# Design review: a nanobody against acyl-CoA-binding protein

The target was acyl-CoA-binding protein (ACBP), also annotated as a histone acetyltransferase.

Target sequence: MSDLQARFDQAQLDVKGLSERPSNMTLLRLYALFKQGSDGDAHGDKPGFTDIVGRYKYEAWEGLKGTSQDDARQKYIELVEELKSGATT

Starting nanobody, numbered sequentially along the chain: QWQLVESGGGLVQAGGSLRLSCTASGFTVSDLPTGWYRQTAGNEREWVAFINSGGRTIYADSVKGRFTISRDNAKNTVYLQMNSLKPEDTAVYYCATIRLDVGPDPSGSFYWGQGTPVTVSS

A model of the two together, with the target as the first chain:
């Protein structure tokens, strides 16, 4: 378990050092996987209409409802590795 | 190299109609939420309408029933149809989308067009 958590933590650092900016859709997916891996299913009040950024992010996190934290962490790590290798944007 | 270009503004009499366009380049407009905002001199920008990537629309109370936001994916363009215009609708109208920062929990910022002025005379 500490290996998955350690890899998840390292991937979060690695994303900050990417040589090219990922697309907005990829950044949103990274955020959703990060939140699902860290906090589980989306909870709390959905951001209001004037918080357009917050709503955009919350809806992406909400879309992963039912994904286990371990699965989300693993998918986050895999996506970051694809970005580092240039296999995706 | 993202660009948002608003057009369609002008002078119109109260009770009239205008359609604003917001054409995107450098990204696919349907991948992102798009909002219309408006601003009068000396005031903060006021949110008007929002369309999300799935096509769901939301309006400020002040414009419900009079304004309609829509999207034409083939033209990479978002529209604001403004009917039953009032002098209070006079403003510079901006379209905006969201640009996320890089990081695991990114902040986002608005990416704005240059605006199109609308004047509604009484």

All structures and binding outcomes described here were predicted by computation rather than measured in a laboratory.

## CDR2, CDR1 and the patch around target Ile52 and Tyr56

The first variant put tryptophan in place of Phe50 in the binder's CDR2 and was predicted to strengthen binding. Both rings rested on target Ile52, while framework Trp47 shifted from target Phe49 to Thr50. The contacts did not clearly explain the gain, though the swap may have helped neighbouring side chains settle. This variant became the baseline.

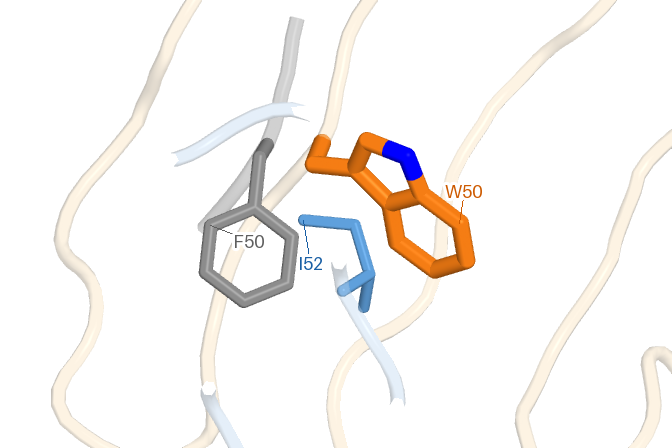
Tryptophan in place of Phe50 beside target Ile52, with the old side chain gray, the new one orange and the target blue. The close-ups each come from a single predicted structure, whose polar contacts are dashed; only those that persist from model to model count as bonds in the text.

Tyrosine in place of Leu32 in CDR1, together with serine in place of Gly108 in CDR3, was predicted to be severely damaging. Leucine had touched target Asn24 and Tyr56, but tyrosine kept only Asn24, which framework Trp2 no longer reached. Serine, like glycine, merely grazed target Val53. The larger ring may have fitted poorly, but neither swap was tested alone, and both were dropped.

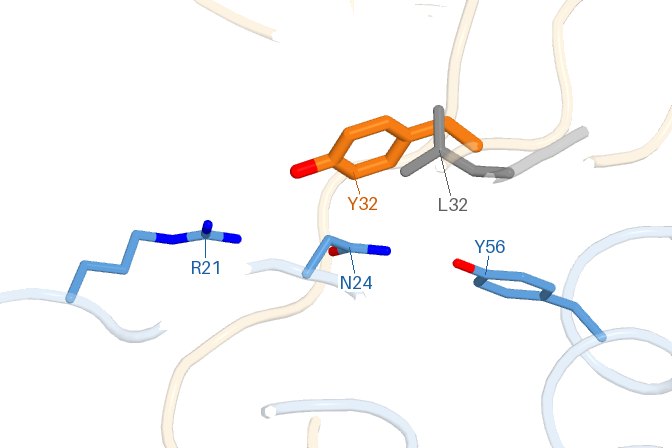
Tyrosine in place of Leu32, with target Arg21, Asn24 and Tyr56.

With glutamine in place of Ile98 in CDR3, predicted affinity decreased sharply. Isoleucine had lain against target Ile52, Val53 and Tyr56 and made a backbone hydrogen bond to Asn24. Glutamine retained only Val53, adding a hydrogen bond to its backbone. That bond probably could not repay the loss of nonpolar cover over this patch, and Ile98 stayed.

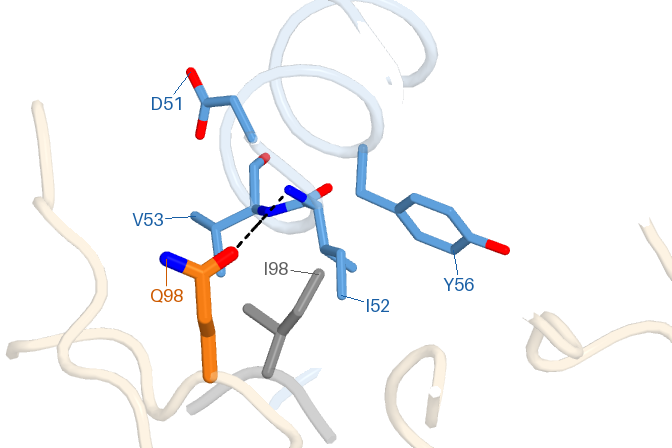
Glutamine in place of Ile98, with target Asp51, Ile52, Val53 and Tyr56.

## The CDR3 tip, from target Gln12 to Phe34

Asparagine in place of Asp105 in CDR3 was predicted to be advantageous. It stayed against target Tyr31 and Phe34 but gave up a salt bridge to Lys57. Nearby, binder Pro104 left target Phe34 and gained a backbone hydrogen bond to Tyr76, while binder Val102 and Pro106 reached target Pro22 and Leu27, respectively. A neutral amide may be cheaper to bury beside aromatic rings than a carboxylate. Asn105 joined Trp50 in the baseline.

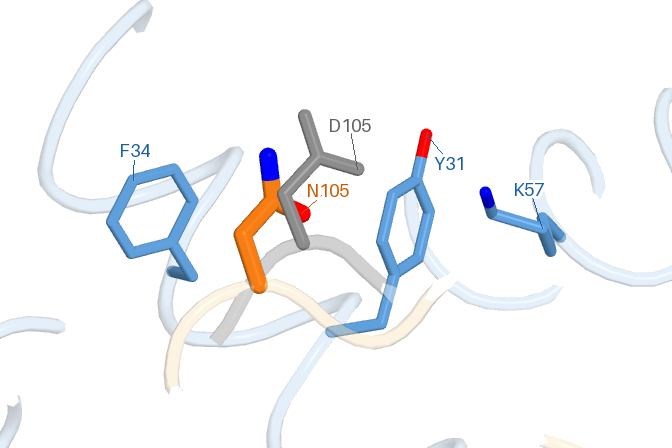
Asparagine in place of Asp105, with target Tyr31, Phe34 and Lys57.

The next variant combined glutamine in place of Val102 with leucine in place of Pro104, and was predicted to weaken binding greatly. Glutamine hydrogen-bonded to the backbone of target Val15 but lost valine's contact with Arg21. Leucine still met target Gln12 and Lys16, without the backbone bond to Tyr76. Removing proline may have loosened the loop, although the two effects could not be separated. The baseline stood.

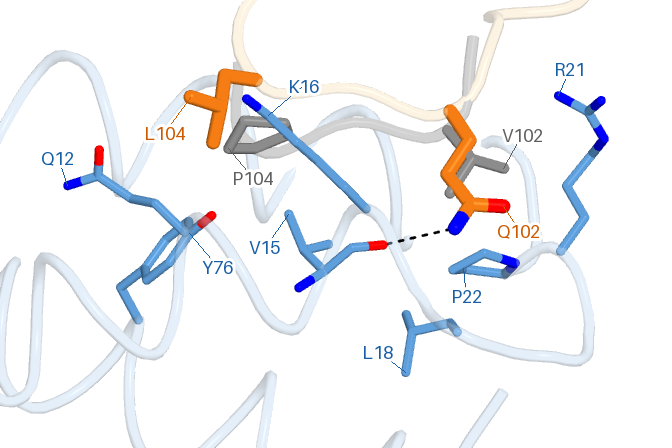
Glutamine in place of Val102 and leucine in place of Pro104, with target Gln12, Val15, Lys16, Arg21 and Tyr76.

Methionine in place of Trp50 in CDR2, paired with tryptophan in place of Asn105, decreased predicted affinity. Methionine kept target Ile52 and added Phe49, whereas the new tryptophan kept target Phe34 and lost Tyr31. The backbone hydrogen bond from binder Leu100 to target Asn24 also disappeared, suggesting that CDR3 had shifted. Either swap could have been responsible, and neither was kept.

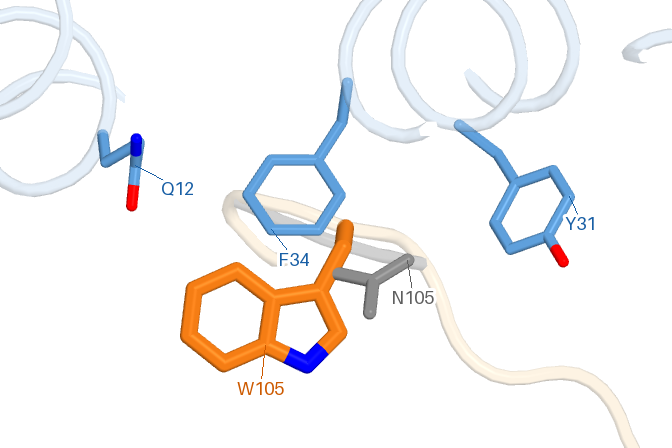
Tryptophan in place of Asn105, with target Gln12, Tyr31 and Phe34.

## The helical surface between target Tyr31 and Lys57

Threonine in place of Leu32 and phenylalanine in place of Gly108 were together predicted to strengthen binding. Glycine had only brushed target Val53 and Lys57, whereas the phenyl ring settled against Leu28, Tyr31, Val53, Tyr56 and Lys57, apparently filling a vacant, largely nonpolar space. Threonine kept target Tyr56 and let go of Asn24. Binder Asp31 gained a backbone hydrogen bond to target Tyr56, while binder Pro106 lost its own to target Lys57. Both swaps entered the baseline, their separate shares unresolved.

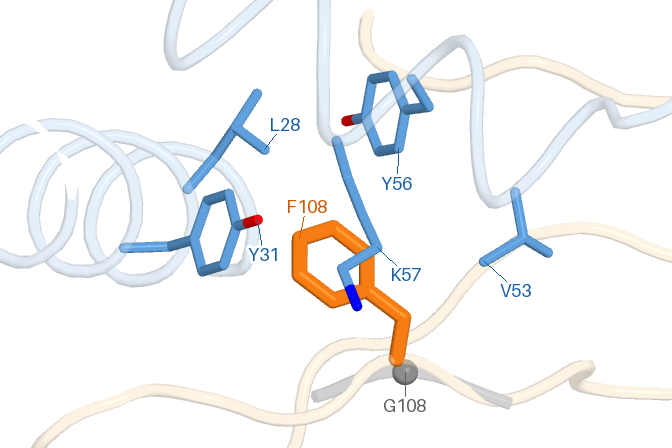
Phenylalanine in place of Gly108, with target Leu28, Tyr31, Val53, Tyr56 and Lys57.

Restoring aspartate in place of Asn105 was predicted to be highly damaging. Both side chains touched target Phe34, but the earlier salt bridge to Lys57 did not return. Binder Val102 also lost target Pro22, and binder Pro106 lost target Leu30. The likely cost was a negative charge beside an aromatic surface, now without a partner. Asn105 was retained.

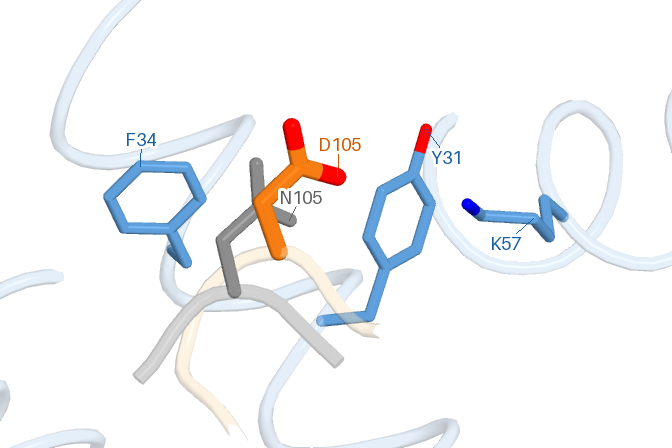
Aspartate in place of Asn105, with target Tyr31, Phe34 and Lys57.

With serine in place of Phe108, predicted affinity decreased. The ring's broad contact shrank to a light touch on target Val53 and Lys57, and recovery of the backbone bond between binder Pro106 and target Lys57 did not compensate. Because binder Thr32 was unchanged, this variant supported a contribution from the phenyl ring itself, which remained in the baseline.

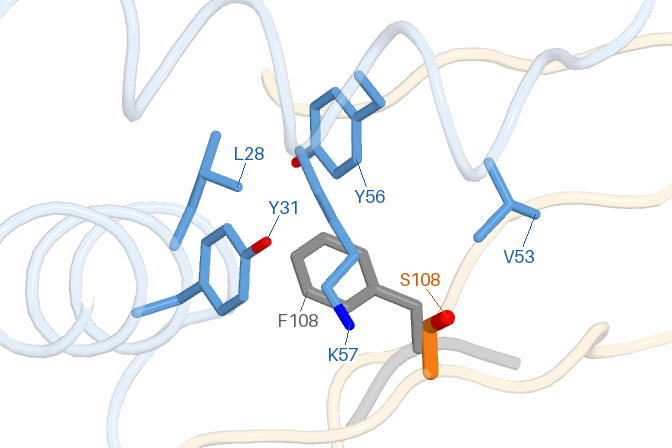
Serine in place of Phe108, with target Leu28, Tyr31, Val53, Tyr56 and Lys57.

## CDR2 and the base of CDR3

Leucine in place of Trp50 was predicted to be tolerated, leaving binding about the same. Leucine still met target Ile52, although binder Pro33 no longer did. An aromatic ring therefore seemed unnecessary here, and size alone could not explain tryptophan's earlier edge over phenylalanine. The baseline kept Trp50.

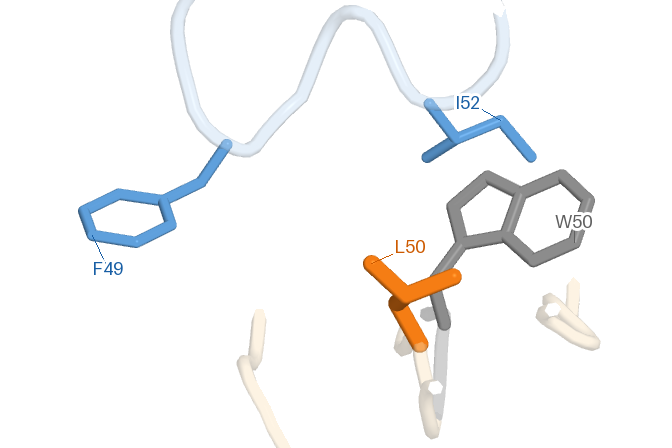
Leucine in place of Trp50, with target Phe49 and Ile52.

Histidine in place of Ile98, combined with tyrosine in place of Leu100, brought a large decrease in predicted affinity. Histidine still lay against target Ile52, Val53 and Tyr56, tyrosine still met Leu27 and Leu28, and the backbone bonds to Arg21 and Asn24 survived. These contacts thus explained little. Further away, binder Asp31 lost its bond to target Tyr56, and binder Pro33 and Arg56 parted from target Ile52 and Phe49. The more polar rings may have altered how the nanobody sat. Neither was carried forward.

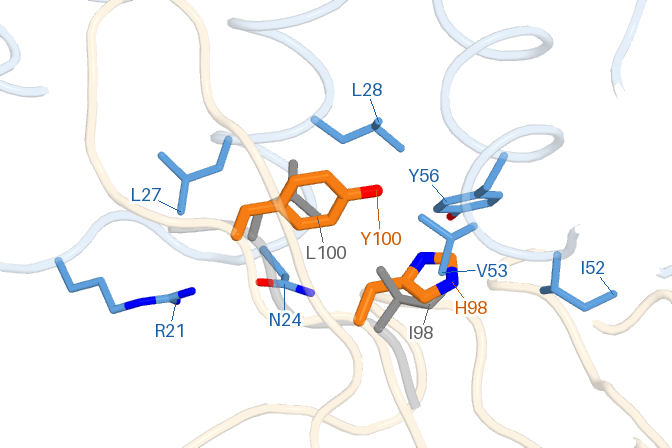
Histidine in place of Ile98 and tyrosine in place of Leu100, with target Arg21, Asn24, Leu27, Leu28, Ile52, Val53 and Tyr56.

## Along CDR3, from target Pro22 to Tyr31 and Phe34

A variant with phenylalanine in place of Val102 and valine in place of Asn105 was predicted to weaken binding. Phenylalanine exchanged target Leu27 for Val15, and the new valine touched target Tyr31 as well as Phe34. Binder Asp101 gained a salt bridge to target Arg21, but binder Pro106 lost target Leu30. These mixed changes singled out neither swap, and both were set aside.

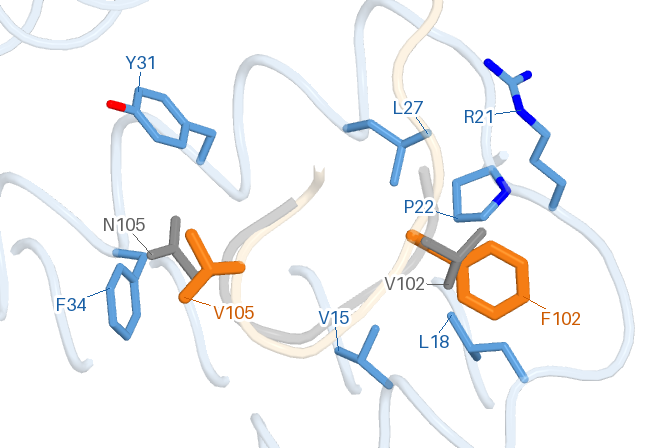
Phenylalanine in place of Val102 and valine in place of Asn105, with target Val15, Arg21, Pro22, Leu27, Tyr31 and Phe34.

Isoleucine in place of Phe108 was predicted to be strongly damaging. It held target Val53 and Lys57 but no longer reached Leu28, Tyr31 or Tyr56. Hydrophobicity alone appeared insufficient, perhaps because a short, branched side chain could not span the space as a flat ring did. Phe108 stayed.

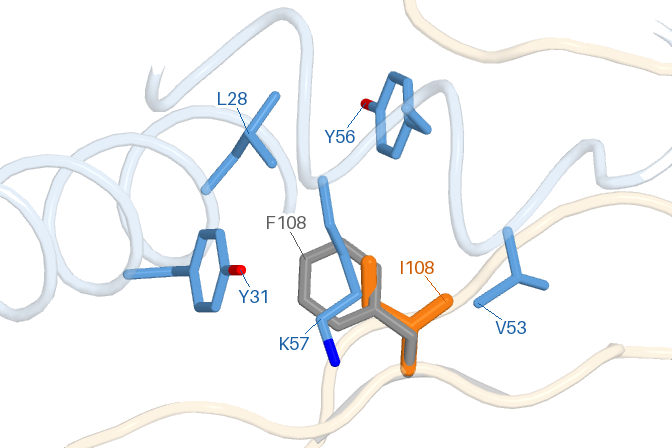
Isoleucine in place of Phe108, with target Leu28, Tyr31, Val53, Tyr56 and Lys57.

Tryptophan in place of Pro106 lowered predicted affinity. It preserved proline's contacts with target Leu27, Leu30 and Tyr31 and added Phe34. However, binder Val102 came away from target Arg21 and Pro22, and binder Pro104 left target Gln12 while gaining a backbone bond to Lys16. Exchanging a compact, rigid residue for a bulky one probably reshaped the loop, and the swap was dropped.

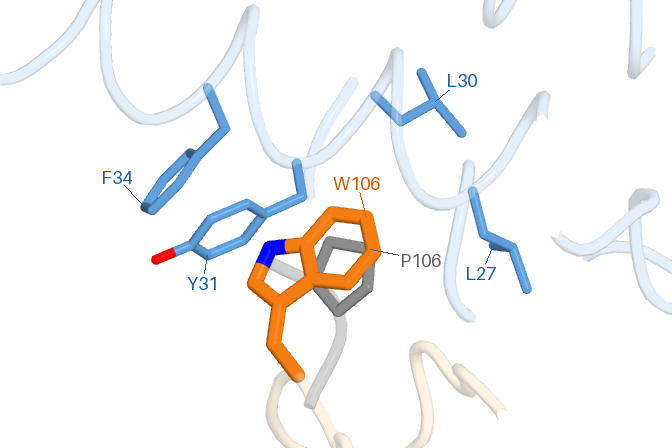
Tryptophan in place of Pro106, with target Leu27, Leu30, Tyr31 and Phe34.

Putting tryptophan in place of Gly103 was predicted to weaken binding. Glycine had scarcely touched target Val15 and Leu30, whereas tryptophan leaned on Lys16, with no contacts changing elsewhere. The contacts offered no clear cause, though the loop may need glycine's backbone freedom to turn. The baseline was unchanged.

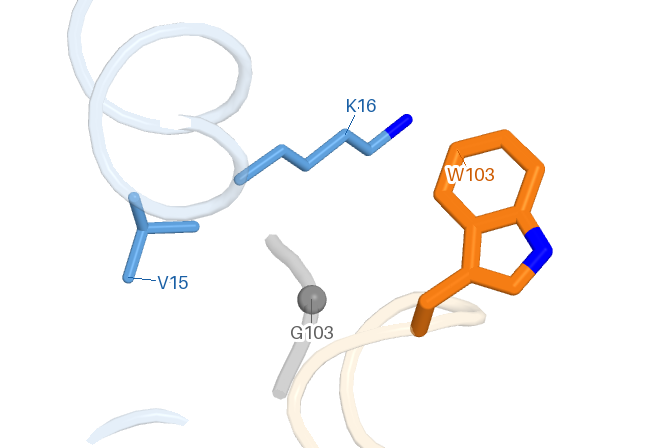
Tryptophan in place of Gly103, with target Val15 and Lys16.

Tryptophan in place of Pro104 was predicted to be damaging. It kept the contact with target Gln12 and the backbone bond to Tyr76, but traded Lys16 for Phe34. Preserving that bond was thus not enough, and proline's shape or rigidity may have mattered in itself. Pro104 was retained.

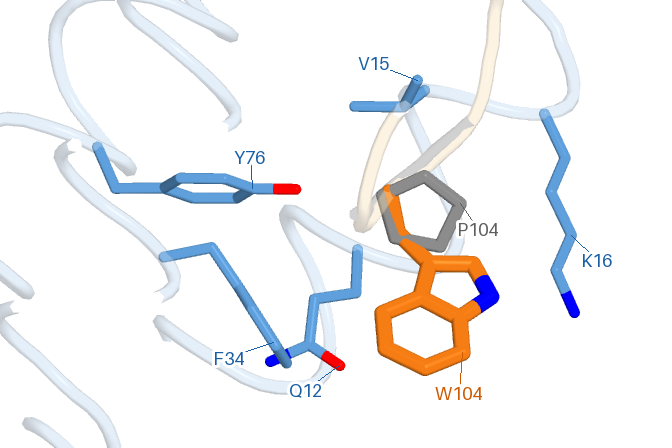
Tryptophan in place of Pro104, with target Gln12, Val15, Lys16, Phe34 and Tyr76.

With tryptophan in place of Phe108, predicted affinity decreased steeply. Of the phenyl ring's target partners, only Val53 remained. Binder Ile98 also lost target Ile52, and framework Trp47 lost target Thr50. The indole was probably too large for the space. As with isoleucine, a poorly fitting side chain seemed to cost more than the gap left by serine, and Phe108 remained.

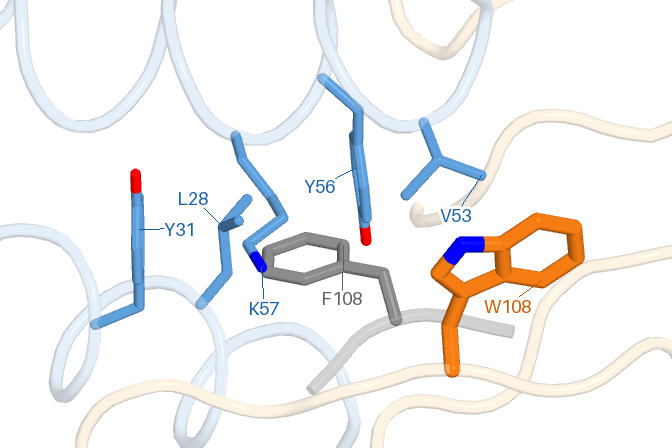
Tryptophan in place of Phe108, with target Leu28, Tyr31, Val53, Tyr56 and Lys57.

Isoleucine in place of Val102 left predicted affinity essentially unchanged. It kept target Pro22 and reached Leu18, while giving up Arg21 and Leu27. A similar branched, nonpolar side chain could apparently find an equivalent resting place. With nothing gained, the baseline kept valine.

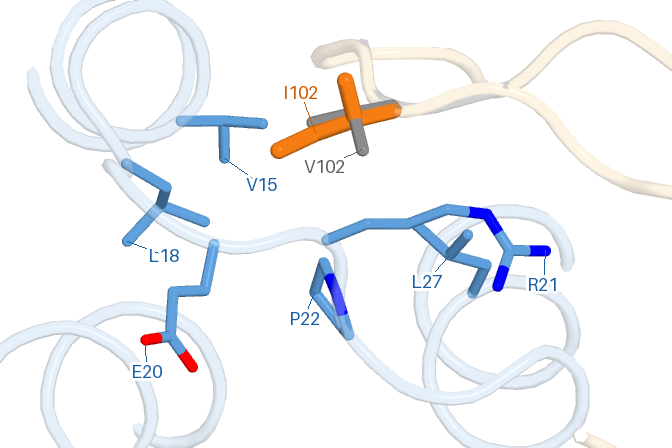
Isoleucine in place of Val102, with target Leu18, Arg21, Pro22 and Leu27.

Tyrosine in place of Asn105 was predicted to be tolerated, with no clear change in binding. The ring added target Tyr31 and Lys35 to the existing Phe34 contact, and binder Thr32 reached target Asn24. That the broader contact brought no benefit suggested that avoiding negative charge mattered more here than size. Asn105 stayed.

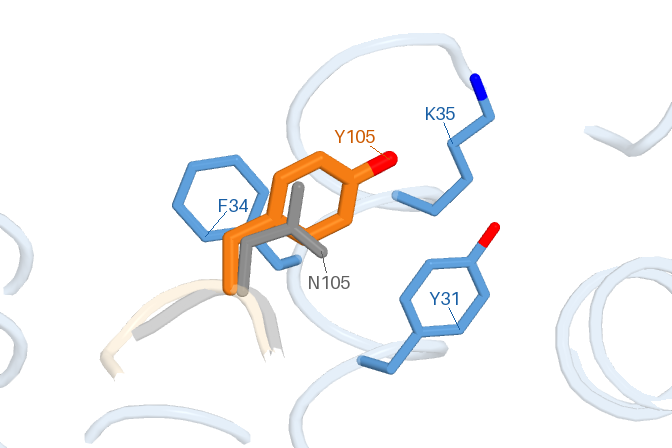
Tyrosine in place of Asn105, with target Tyr31, Phe34 and Lys35.

## The whole interface

The best design carried threonine in place of Leu32, tryptophan in place of Phe50, asparagine in place of Asp105 and phenylalanine in place of Gly108. Its predicted binding was far better than that of the starting nanobody, and its interface was modelled with confidence.

Final sequence: QWQLVESGGGLVQAGGSLRLSCTASGFTVSDTPTGWYRQTAGNEREWVAWINSGGRTIYADSVKGRFTISRDNAKNTVYLQMNSLKPEDTAVYYCATIRLDVGPNPSFSFYWGQGTPVTVSS

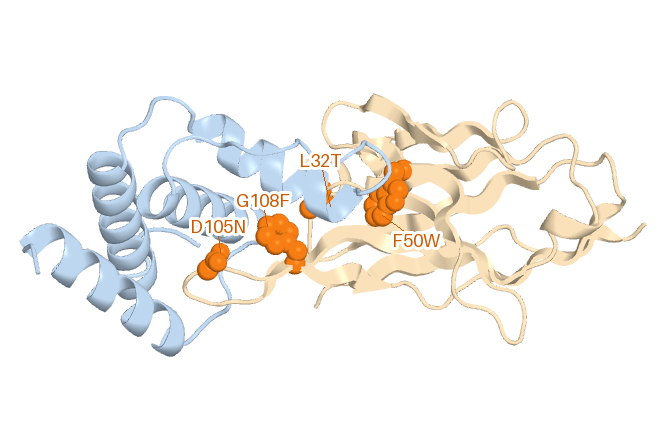
The final complex, with the target pale blue, the binder pale orange and side chains that differ from the start as orange spheres.

The predictions favored a binder whose CDR3 laid closely fitting nonpolar side chains across the target's helices. Position 108 was best served by phenylalanine, spanning target Leu28, Tyr31, Val53, Tyr56 and Lys57. Serine fell short there, and isoleucine and tryptophan did much worse. Position 98 favored isoleucine over polar glutamine against target Ile52, Val53 and Tyr56. Binder Leu100 covered target Leu27 and Leu28 and made backbone bonds to Arg21 and Asn24, though it was never varied alone.

At the loop tip, the predictions favored neutral asparagine or tyrosine at position 105 beside target Phe34, and valine or isoleucine at 102, with Gly103, Pro104 and Pro106 left intact. In CDR2, either tryptophan or leucine at 50 suited target Ile52, while the value of Thr32 in CDR1 was never isolated. The changes to avoid, as modelled, were a negative charge at 105, a polar side chain at 98, a mismatched shape at 108 and added bulk at the loop's glycine and prolines, even where it made new contacts.